# Side-chain requirements of a minibinder against PTS glucose transporter subunit IIA

The target is subunit IIA of a PTS glucose transporter from Erysipelotrichaceae: MFNFLKKPMDKKSFIYSPVRGKLKDLSEVDDEVFRSEKMGKTVAIEPLENTIYAPVNGVVKGIFPTCQSISIVSDSGQNILLHIGVNTHLLNGTGFISHIHKDDKITVGKRMLEIDREMMLSNDYDPTILLIITNSSDYQDIKVLKDNLVQVKDELILIEG

The starting design is a 63-residue minibinder: MYSKELEEGIKIAKKLAKENGIEDEKELAKKLKKKFKELEKKGNSLSSISAWLEHAVIVVFSE

Predicted structure:
Amino acid sequence: MFNFLKKPMDKKSFIYSPVRGKLKDLSEVDDEVFRSEKMGKTVAIEPLENTIYAPVNGVVKGIFPTCQSISIVSDSGQNILLHIGVNTHLLNGTGFISHIHKDDKITVGKRMLEIDREMMLSNDYDPTILLIITNSSDYQDIKVLKDNLVQVKDELILIEG
Amino acid sequence: MYSKELEEGIKIAKKLAKENGIEDEKELAKKLKKKFKELEKKGNSLSSISAWLEHAVIVVFSE
Repeated sequence: MFNFLKKPMDKKSFIYSPVRGKLKDLSEVDDEVFRSEKMGKTVAIEPLENTIYAPVNGVVKGIFPTCQSISIVSDSGQNILLHIGVNTHLLNGTGFISHIHKDDKITVGKRMLEIDREMMLSNDYDPTILLIITNSSDYQDIKVLKDNLVQVKDELILIEG
Repeated sequence: MYSKELEEGIKIAKKLAKENGIEDEKELAKKLKKKFKELEKKGNSLSSISAWLEHAVIVVFSE
């Protein structure tokens, strides 16, 4: 049971896809900070549907009033920033409908947010979803388990350590 | 624990909110954006700055 080494490598946690979509290489995201993963390990997903779902069991730490940023703490201790789109703060909440509030308990697959992808695309906004593990440095390994298409509740990220 | 840059952002956001008596998330985000606008020399977009600021603001008002 007790190991004199710090943090055994056998603890596993999963983060699930929040959307039906297609994984996107970070080189395709038109933003240097997202591409460089300065805020933590980042997965980009091109959404193919308008509904965004909870990627973990956990608690909503908060949602920005214009809805493009959601902060979540998973039951396993991951801090997740879910950011909707590139430059979508400029929409000032247009095209977003929230189904969550600060301090809500969430479970994988719970509906969190509706986004108007068609409106975003028509107005030259990139609706790419950025899922960022902001405490990535707490973990020894973070693996992305998919390379193309994802469905809601697919195992997307495996966290060890 | 947050990444180094997020930790710095949270610290700055807390200080700015306290010094100016800011209790509104949008107002804090606007003041943070103004404060860092001169320091941000590039970036392909403002999205990551906004995400960083929005996250910091959420944390400030979640405590």

All structures and effects described here are computational predictions, not measurements. The site on the target combines the hydrophobic Val33, Phe34, Met39, Phe64 and Leu81 with the polar Gln68, Ser69, His83 and His89. The binder lays its third helix across this surface, while the preceding loop reaches target Asp31 and Asn87. Its second helix meets target Phe64 and Pro65, and its amino terminus lies by target Lys38, Lys61 and Thr134. Each candidate is made from, and compared with, the best design so far, called the template.

## 1. Position 3

Tryptophan in place of Ser3 is predicted to weaken binding greatly. In the template, this loop serine touches target Met39 and hydrogen-bonds to the backbone of target Lys38 and Thr134. The candidate cannot be placed reliably on the target, perhaps because an indole ring is too bulky so near the target's main chain.

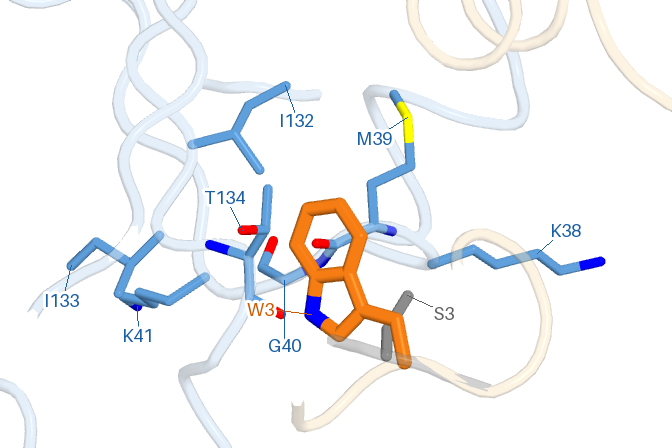
Tryptophan (orange) in place of Ser3 (gray), overlaid on the template's pose, with target residues in blue, including Lys38, Met39 and Thr134. Dashes in these pictures mark polar contacts in a single prediction; the discussion ignores those that don't recur across predictions.

## 2. Positions 45 and 58

Lysine in place of Ser45, together with threonine in place of Ile58, gives a large predicted loss. The loop serine hydrogen-bonds to target Asp31, while the isoleucine, in helix 3, rests against target Gly62, Ile63, Phe64, Ser69 and Ser71. No dependable complex emerges, and the effects of the two mutations cannot be separated.

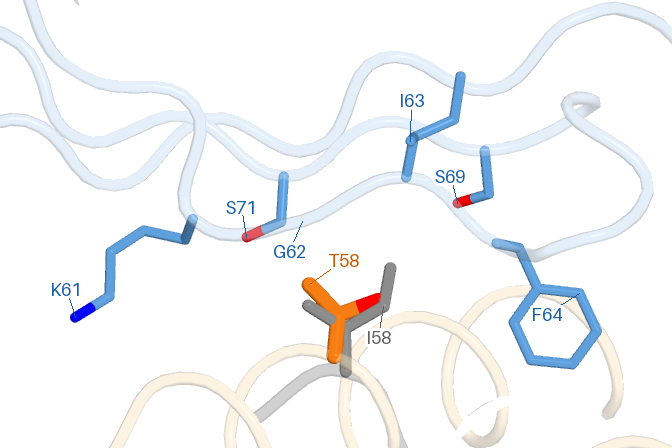
Threonine in place of Ile58, beside target Lys61 to Phe64, Ser69 and Ser71.

## 3. Positions 48 and 62

With asparagine in place of Ser48 and glutamate in place of Ser62, the candidate is expected to be a much weaker binder. The template's loop residue Ser48 hydrogen-bonds to target Asp31 and touches Val33 and Phe34, and its Ser62, in helix 3, meets target Lys61. The new arrangement is uncertain, and either larger side chain could be responsible.

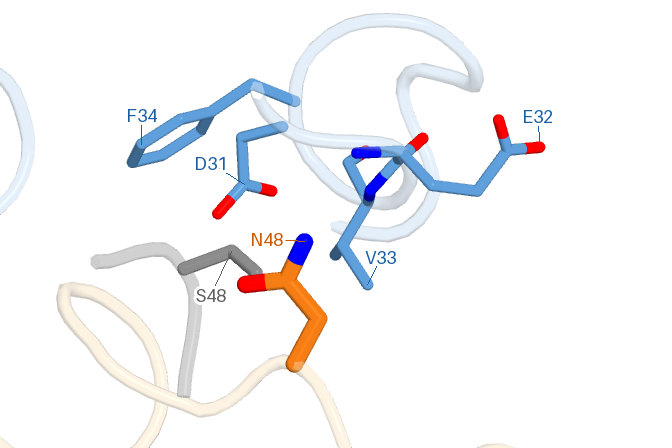
Asparagine in place of Ser48, overlaid on the template's pose, near target Asp31 to Phe34.

## 4. Position 58

Histidine in place of Ile58 brings a large predicted loss. The isoleucine's broad contact around target Gly62 and Ser69 gives way to a poorly defined complex. Because this mutation stands alone, it suggests that a flat, polar ring is a poor substitute for a branched hydrocarbon here.

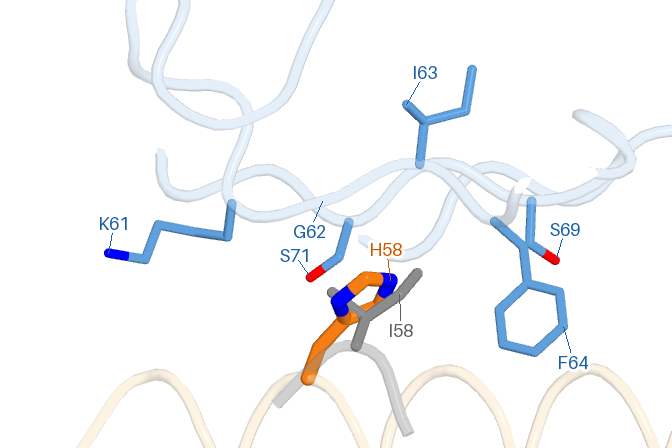
Histidine in place of Ile58, with target Lys61 to Phe64, Ser69 and Ser71.

## 5. Positions 5 and 58

Tryptophan in place of both Glu5 and Ile58 is predicted to weaken binding sharply. The glutamate, in helix 1, lies against target Lys38, and the isoleucine covers the patch around target Gly62. The candidate has no trustworthy placement, so although crowding is plausible, this result cannot assign it to either ring.

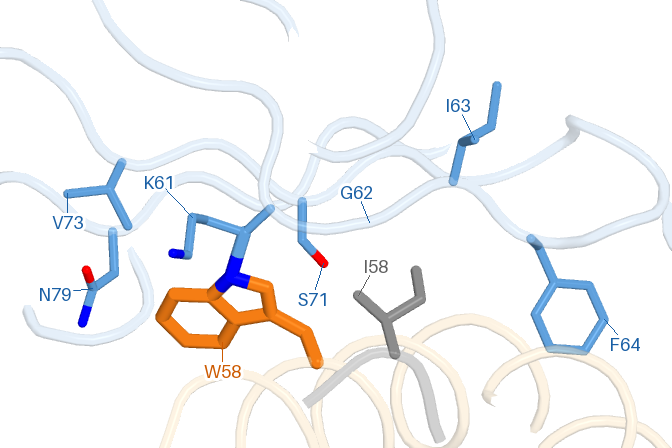
Tryptophan in place of Ile58, among target Lys61 to Phe64, Ser71, Val73 and Asn79.

## 6. Position 55

Phenylalanine in place of His55 is predicted to strengthen binding, and this candidate becomes the template. The histidine, in helix 3, touches only target Leu81, whereas phenylalanine also reaches target Ser71 and Thr134. A nonpolar ring probably suits the leucine's surroundings better than an imidazole does. Elsewhere, the backbone of binder Met1 gains a hydrogen bond to target Asp138, and binder Tyr2 and Ile58 gain contact with target Thr134 and Lys61, respectively.

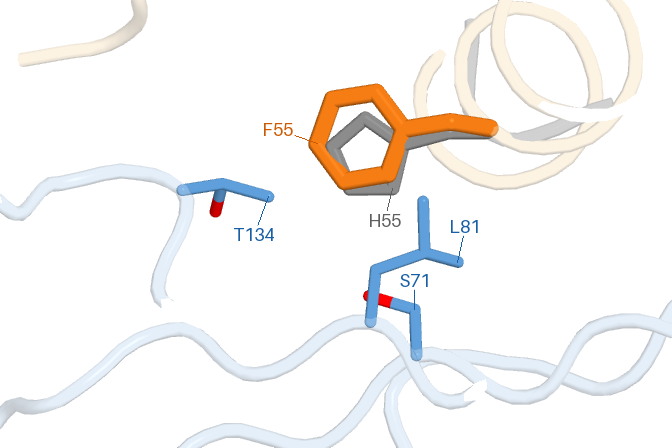
Phenylalanine in place of His55, beside target Ser71, Leu81 and Thr134.

## 7. Positions 10 and 54

Valine in place of Ile10, together with aspartate in place of Glu54, gives a predicted gain, and both mutations are carried forward. Position 10, in helix 1, has no persistent contact with the target in either form. In helix 3, aspartate keeps the glutamate's hydrogen bonds to target Gln68 and Ser69 and its contact with Phe64, but gives up packing against Gln68 and a hydrogen bond to His83. The shorter acid may fit this polar patch more comfortably, although neither mutation is tested alone.

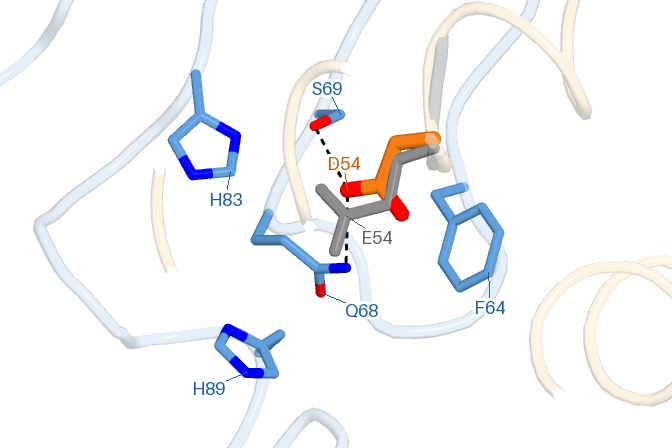
Aspartate in place of Glu54, with target Phe64, Gln68, Ser69, His83 and His89.

## 8. Position 47

Leucine in place of Ser47 leaves predicted binding about the same, so the template is retained. The loop serine touches target Val86 and hydrogen-bonds to Asn87. Leucine keeps the former contact and exchanges the latter for target Phe34, while binder Ile58 loses touch with target Lys61. New hydrophobic contact may roughly offset the lost polar bonds.

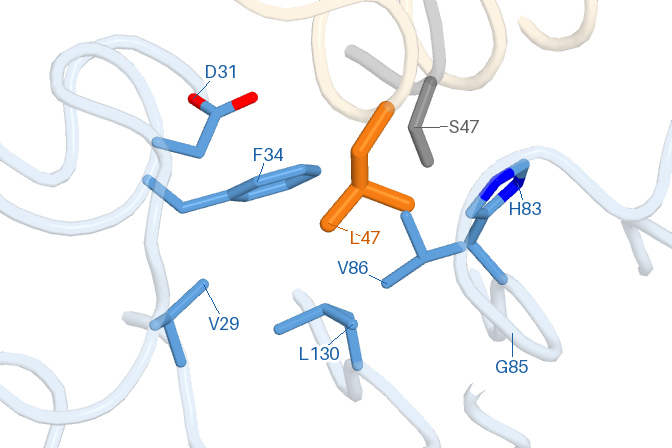
Leucine in place of Ser47, near target Asp31, Phe34, Gly85 and Val86.

## 9. Position 51

With leucine in place of Ala51, the candidate is expected to be a far weaker binder. The alanine's methyl group points from helix 3 toward target Phe34, Met39 and His83. Leucine yields no convincing complex despite these largely hydrophobic neighbours, which suggests that space is limiting.

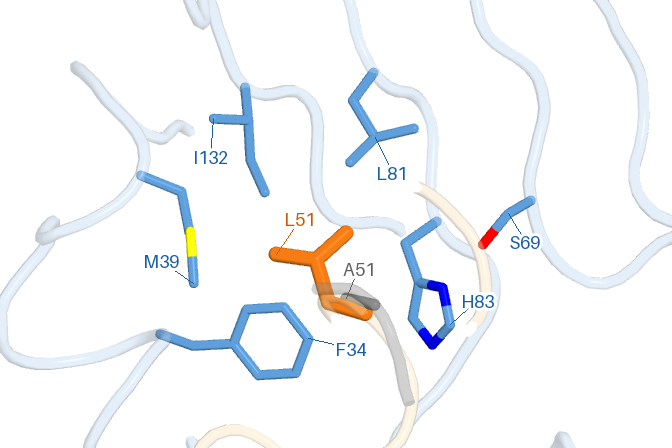
Leucine in place of Ala51, among target Phe34, Met39, Leu81 and His83.

## 10. Positions 51 and 58

Isoleucine in place of Ala51 and asparagine in place of Ile58 produce a large predicted loss. One mutation adds bulk beside target Phe34, and the other puts an amide on the patch around target Gly62. The new contacts cannot be established. Both positions are sensitive to single mutations, so either or both may contribute.

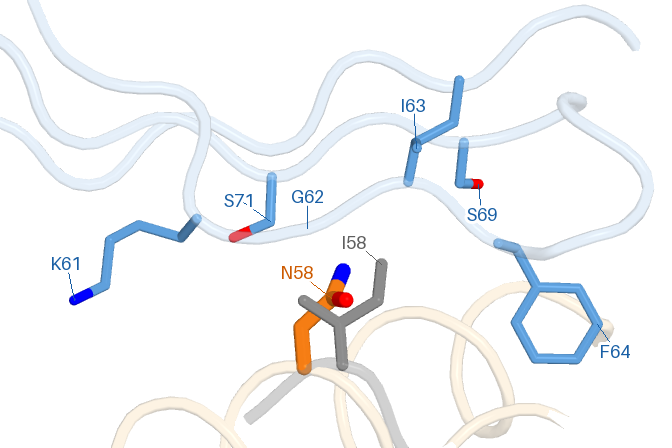
Asparagine in place of Ile58, beside target Lys61 to Phe64, Ser69 and Ser71.

## 11. Position 29

Glutamate in place of Ala29 is predicted to weaken binding severely. The alanine, in helix 2, sits against target Phe64, and with glutamate the binder's position becomes uncertain. A longer, charged side chain is probably difficult to bury against that aromatic ring.

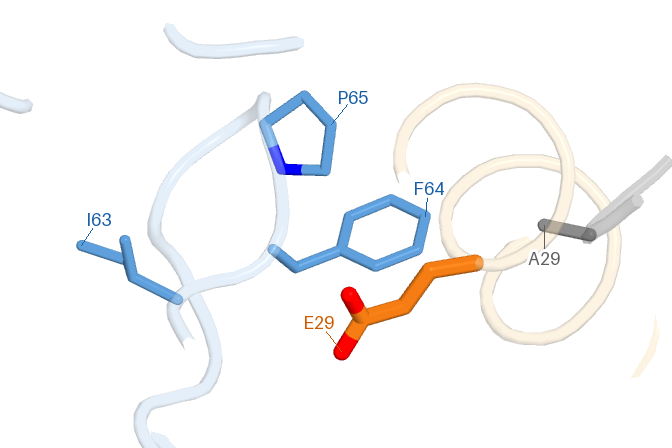
Glutamate in place of Ala29, overlaid on the template's pose, near target Ile63, Phe64 and Pro65.

## 12. Position 54

Leucine in place of Asp54 leads to a large predicted loss. Aspartate hydrogen-bonds to target Gln68 and Ser69, as glutamate does in earlier designs, whereas the leucine candidate has no reliable binding mode. Leucine branches like aspartate but cannot accept hydrogen bonds, so the polar group appears to be what matters.

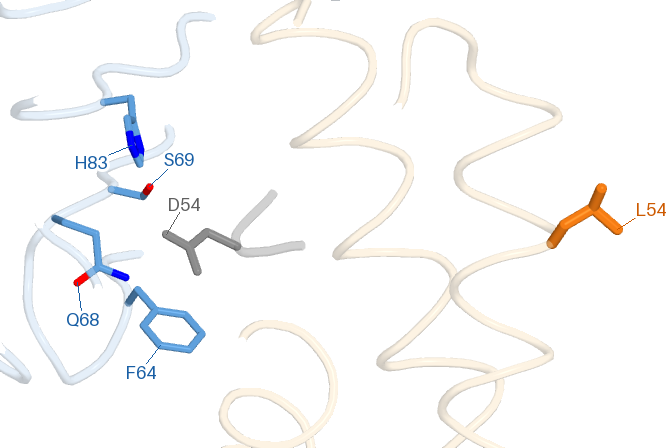
Leucine in place of Asp54, overlaid on the template's pose, with target Phe64, Gln68, Ser69 and His83.

## 13. Position 48

Glutamate in place of Ser48 is expected to make a weaker binder. The serine's hydrogen bonds to target Asp31 and contacts with Val33 and Phe34 disappear, and glutamate finds no lasting partner. Binder Ser45 also loses its bond to target Asp31, and binder Ser47 loses contacts with target Val86 and Asn87. Greater length, or repulsion between the two acids, may displace the loop.

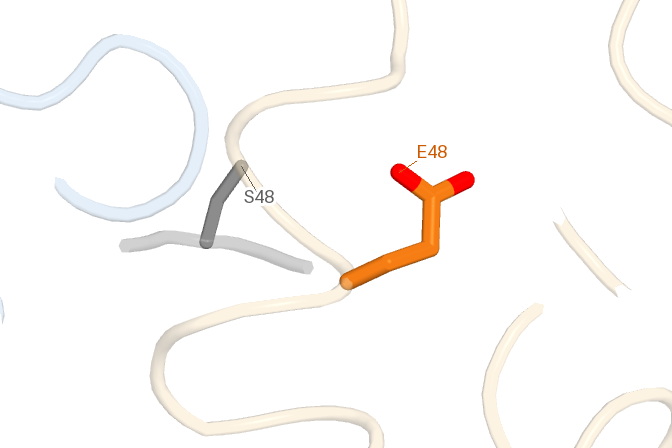
Glutamate in place of Ser48, with the template overlaid on the new pose and no target residue near enough to draw.

## 14. Position 57

Threonine in place of Val57 results in a predicted loss. Both side chains reach from helix 3 to target Phe64, but with threonine the neighbouring binder Ile58 loses contact with target Ser69. Since valine and threonine are similar in shape, the likely cost is a hydroxyl group in a hydrophobic contact.

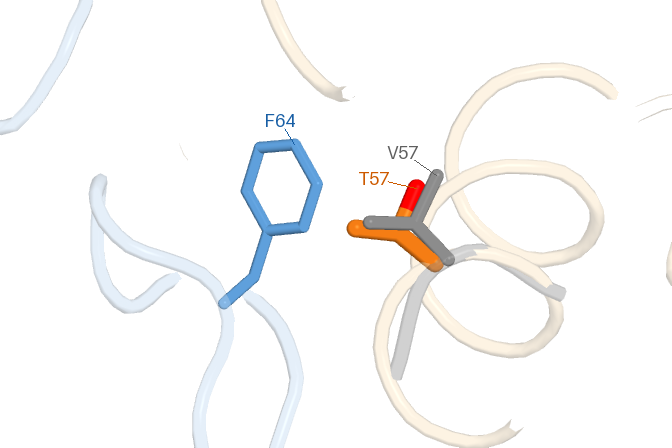
Threonine in place of Val57, beside target Phe64.

## 15. Position 57

Leucine in place of Val57 is predicted to weaken binding greatly. Contact with target Phe64 persists, but binder Tyr2, Lys26 and Ser45 lose their interactions with target Thr134, Pro65 and Asp31, respectively. Such scattered losses suggest that the longer side chain shifts the way the whole binder sits.

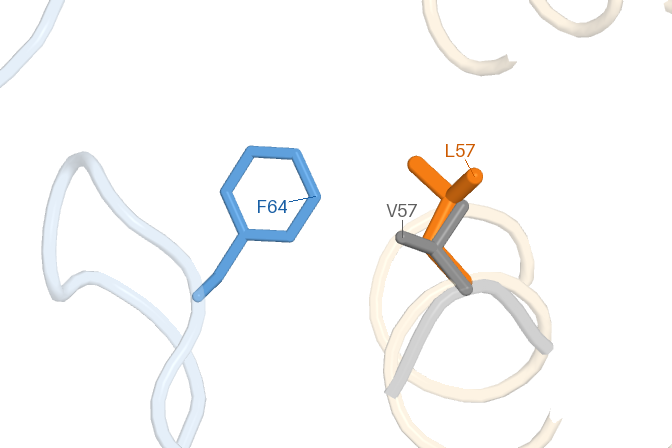
Leucine in place of Val57, beside target Phe64.

## 16. Position 58

Tryptophan in place of Ile58, now on its own, gives a large predicted loss. The template's isoleucine fits against target Lys61, Gly62, Ile63, Ser69 and Ser71, while the candidate cannot be positioned with confidence. Taken with the histidine result, this suggests that the patch suits a compact aliphatic group better than a ring.

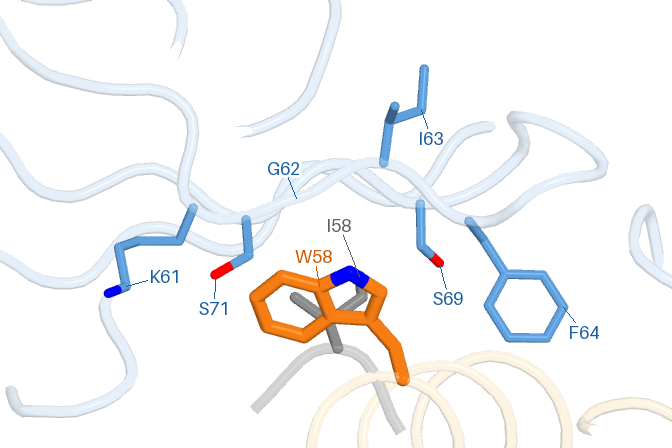
Tryptophan in place of Ile58, with target Lys61 to Phe64, Ser69 and Ser71.

## 17. Position 49

With serine in place of Ile49, the candidate is expected to be a stronger binder and becomes the template. The loop isoleucine makes no consistent contact, whereas serine touches target Val33. Binder Ser45 trades its hydrogen bond with target Asp31 for one from its backbone to target Lys38. Binder Trp52 also gains contact with that lysine, and binder Lys26 with target Phe64, while binder Ser3 loses its hydrogen bonds. The smaller residue may let the loop settle differently against the target.

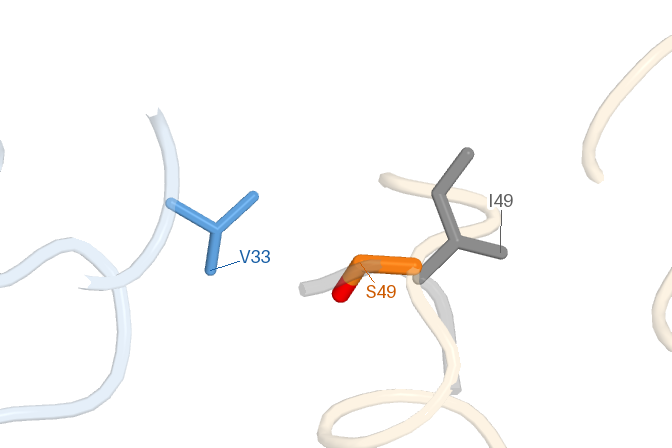
Serine in place of Ile49, beside target Val33.

## The final design and the preferences of the site

The best design overall is candidate 17: MYSKELEEGVKIAKKLAKENGIEDEKELAKKLKKKFKELEKKGNSLSSSSAWLDFAVIVVFSE

It differs from the start by Val10, Ser49, Asp54 and Phe55. It is expected to be a far stronger binder, and its interface is modelled with confidence.

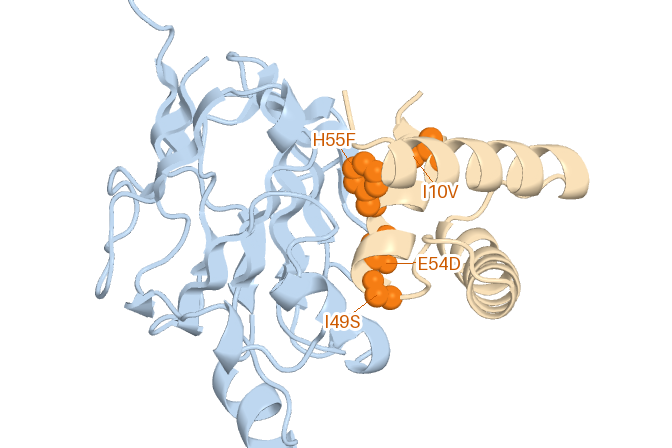
The final complex, with the target in pale blue, the binder in pale orange and the side chains that differ from the start as orange spheres.

The predictions favor an interface carried by binder helix 3, with side chains closely matched in size to their surroundings. Position 51 does best as a small alanine against target Phe34 and His83. Position 54 calls for a hydrogen-bond acceptor facing target Gln68 and Ser69, with aspartate preferred to glutamate, at least alongside binder Val10. Phenylalanine is favored at 55, where it finally lies against target Met39 and Thr134. Valine at 57 and alanine at 29, in helix 2, supply compact nonpolar cover for target Phe64, while isoleucine at 58 spans the adjacent strands.

In the binder's loop, serine is favored at 49 and remains the safest choice at 48, although the latter has no steady contact in the final complex. Position 47 accepts serine or leucine. The predictions argue against added bulk at binder positions 3, 51 and 57, glutamate at 29 or 48, a hydroxyl at 57, histidine or tryptophan at 58, and a purely hydrophobic side chain at 54.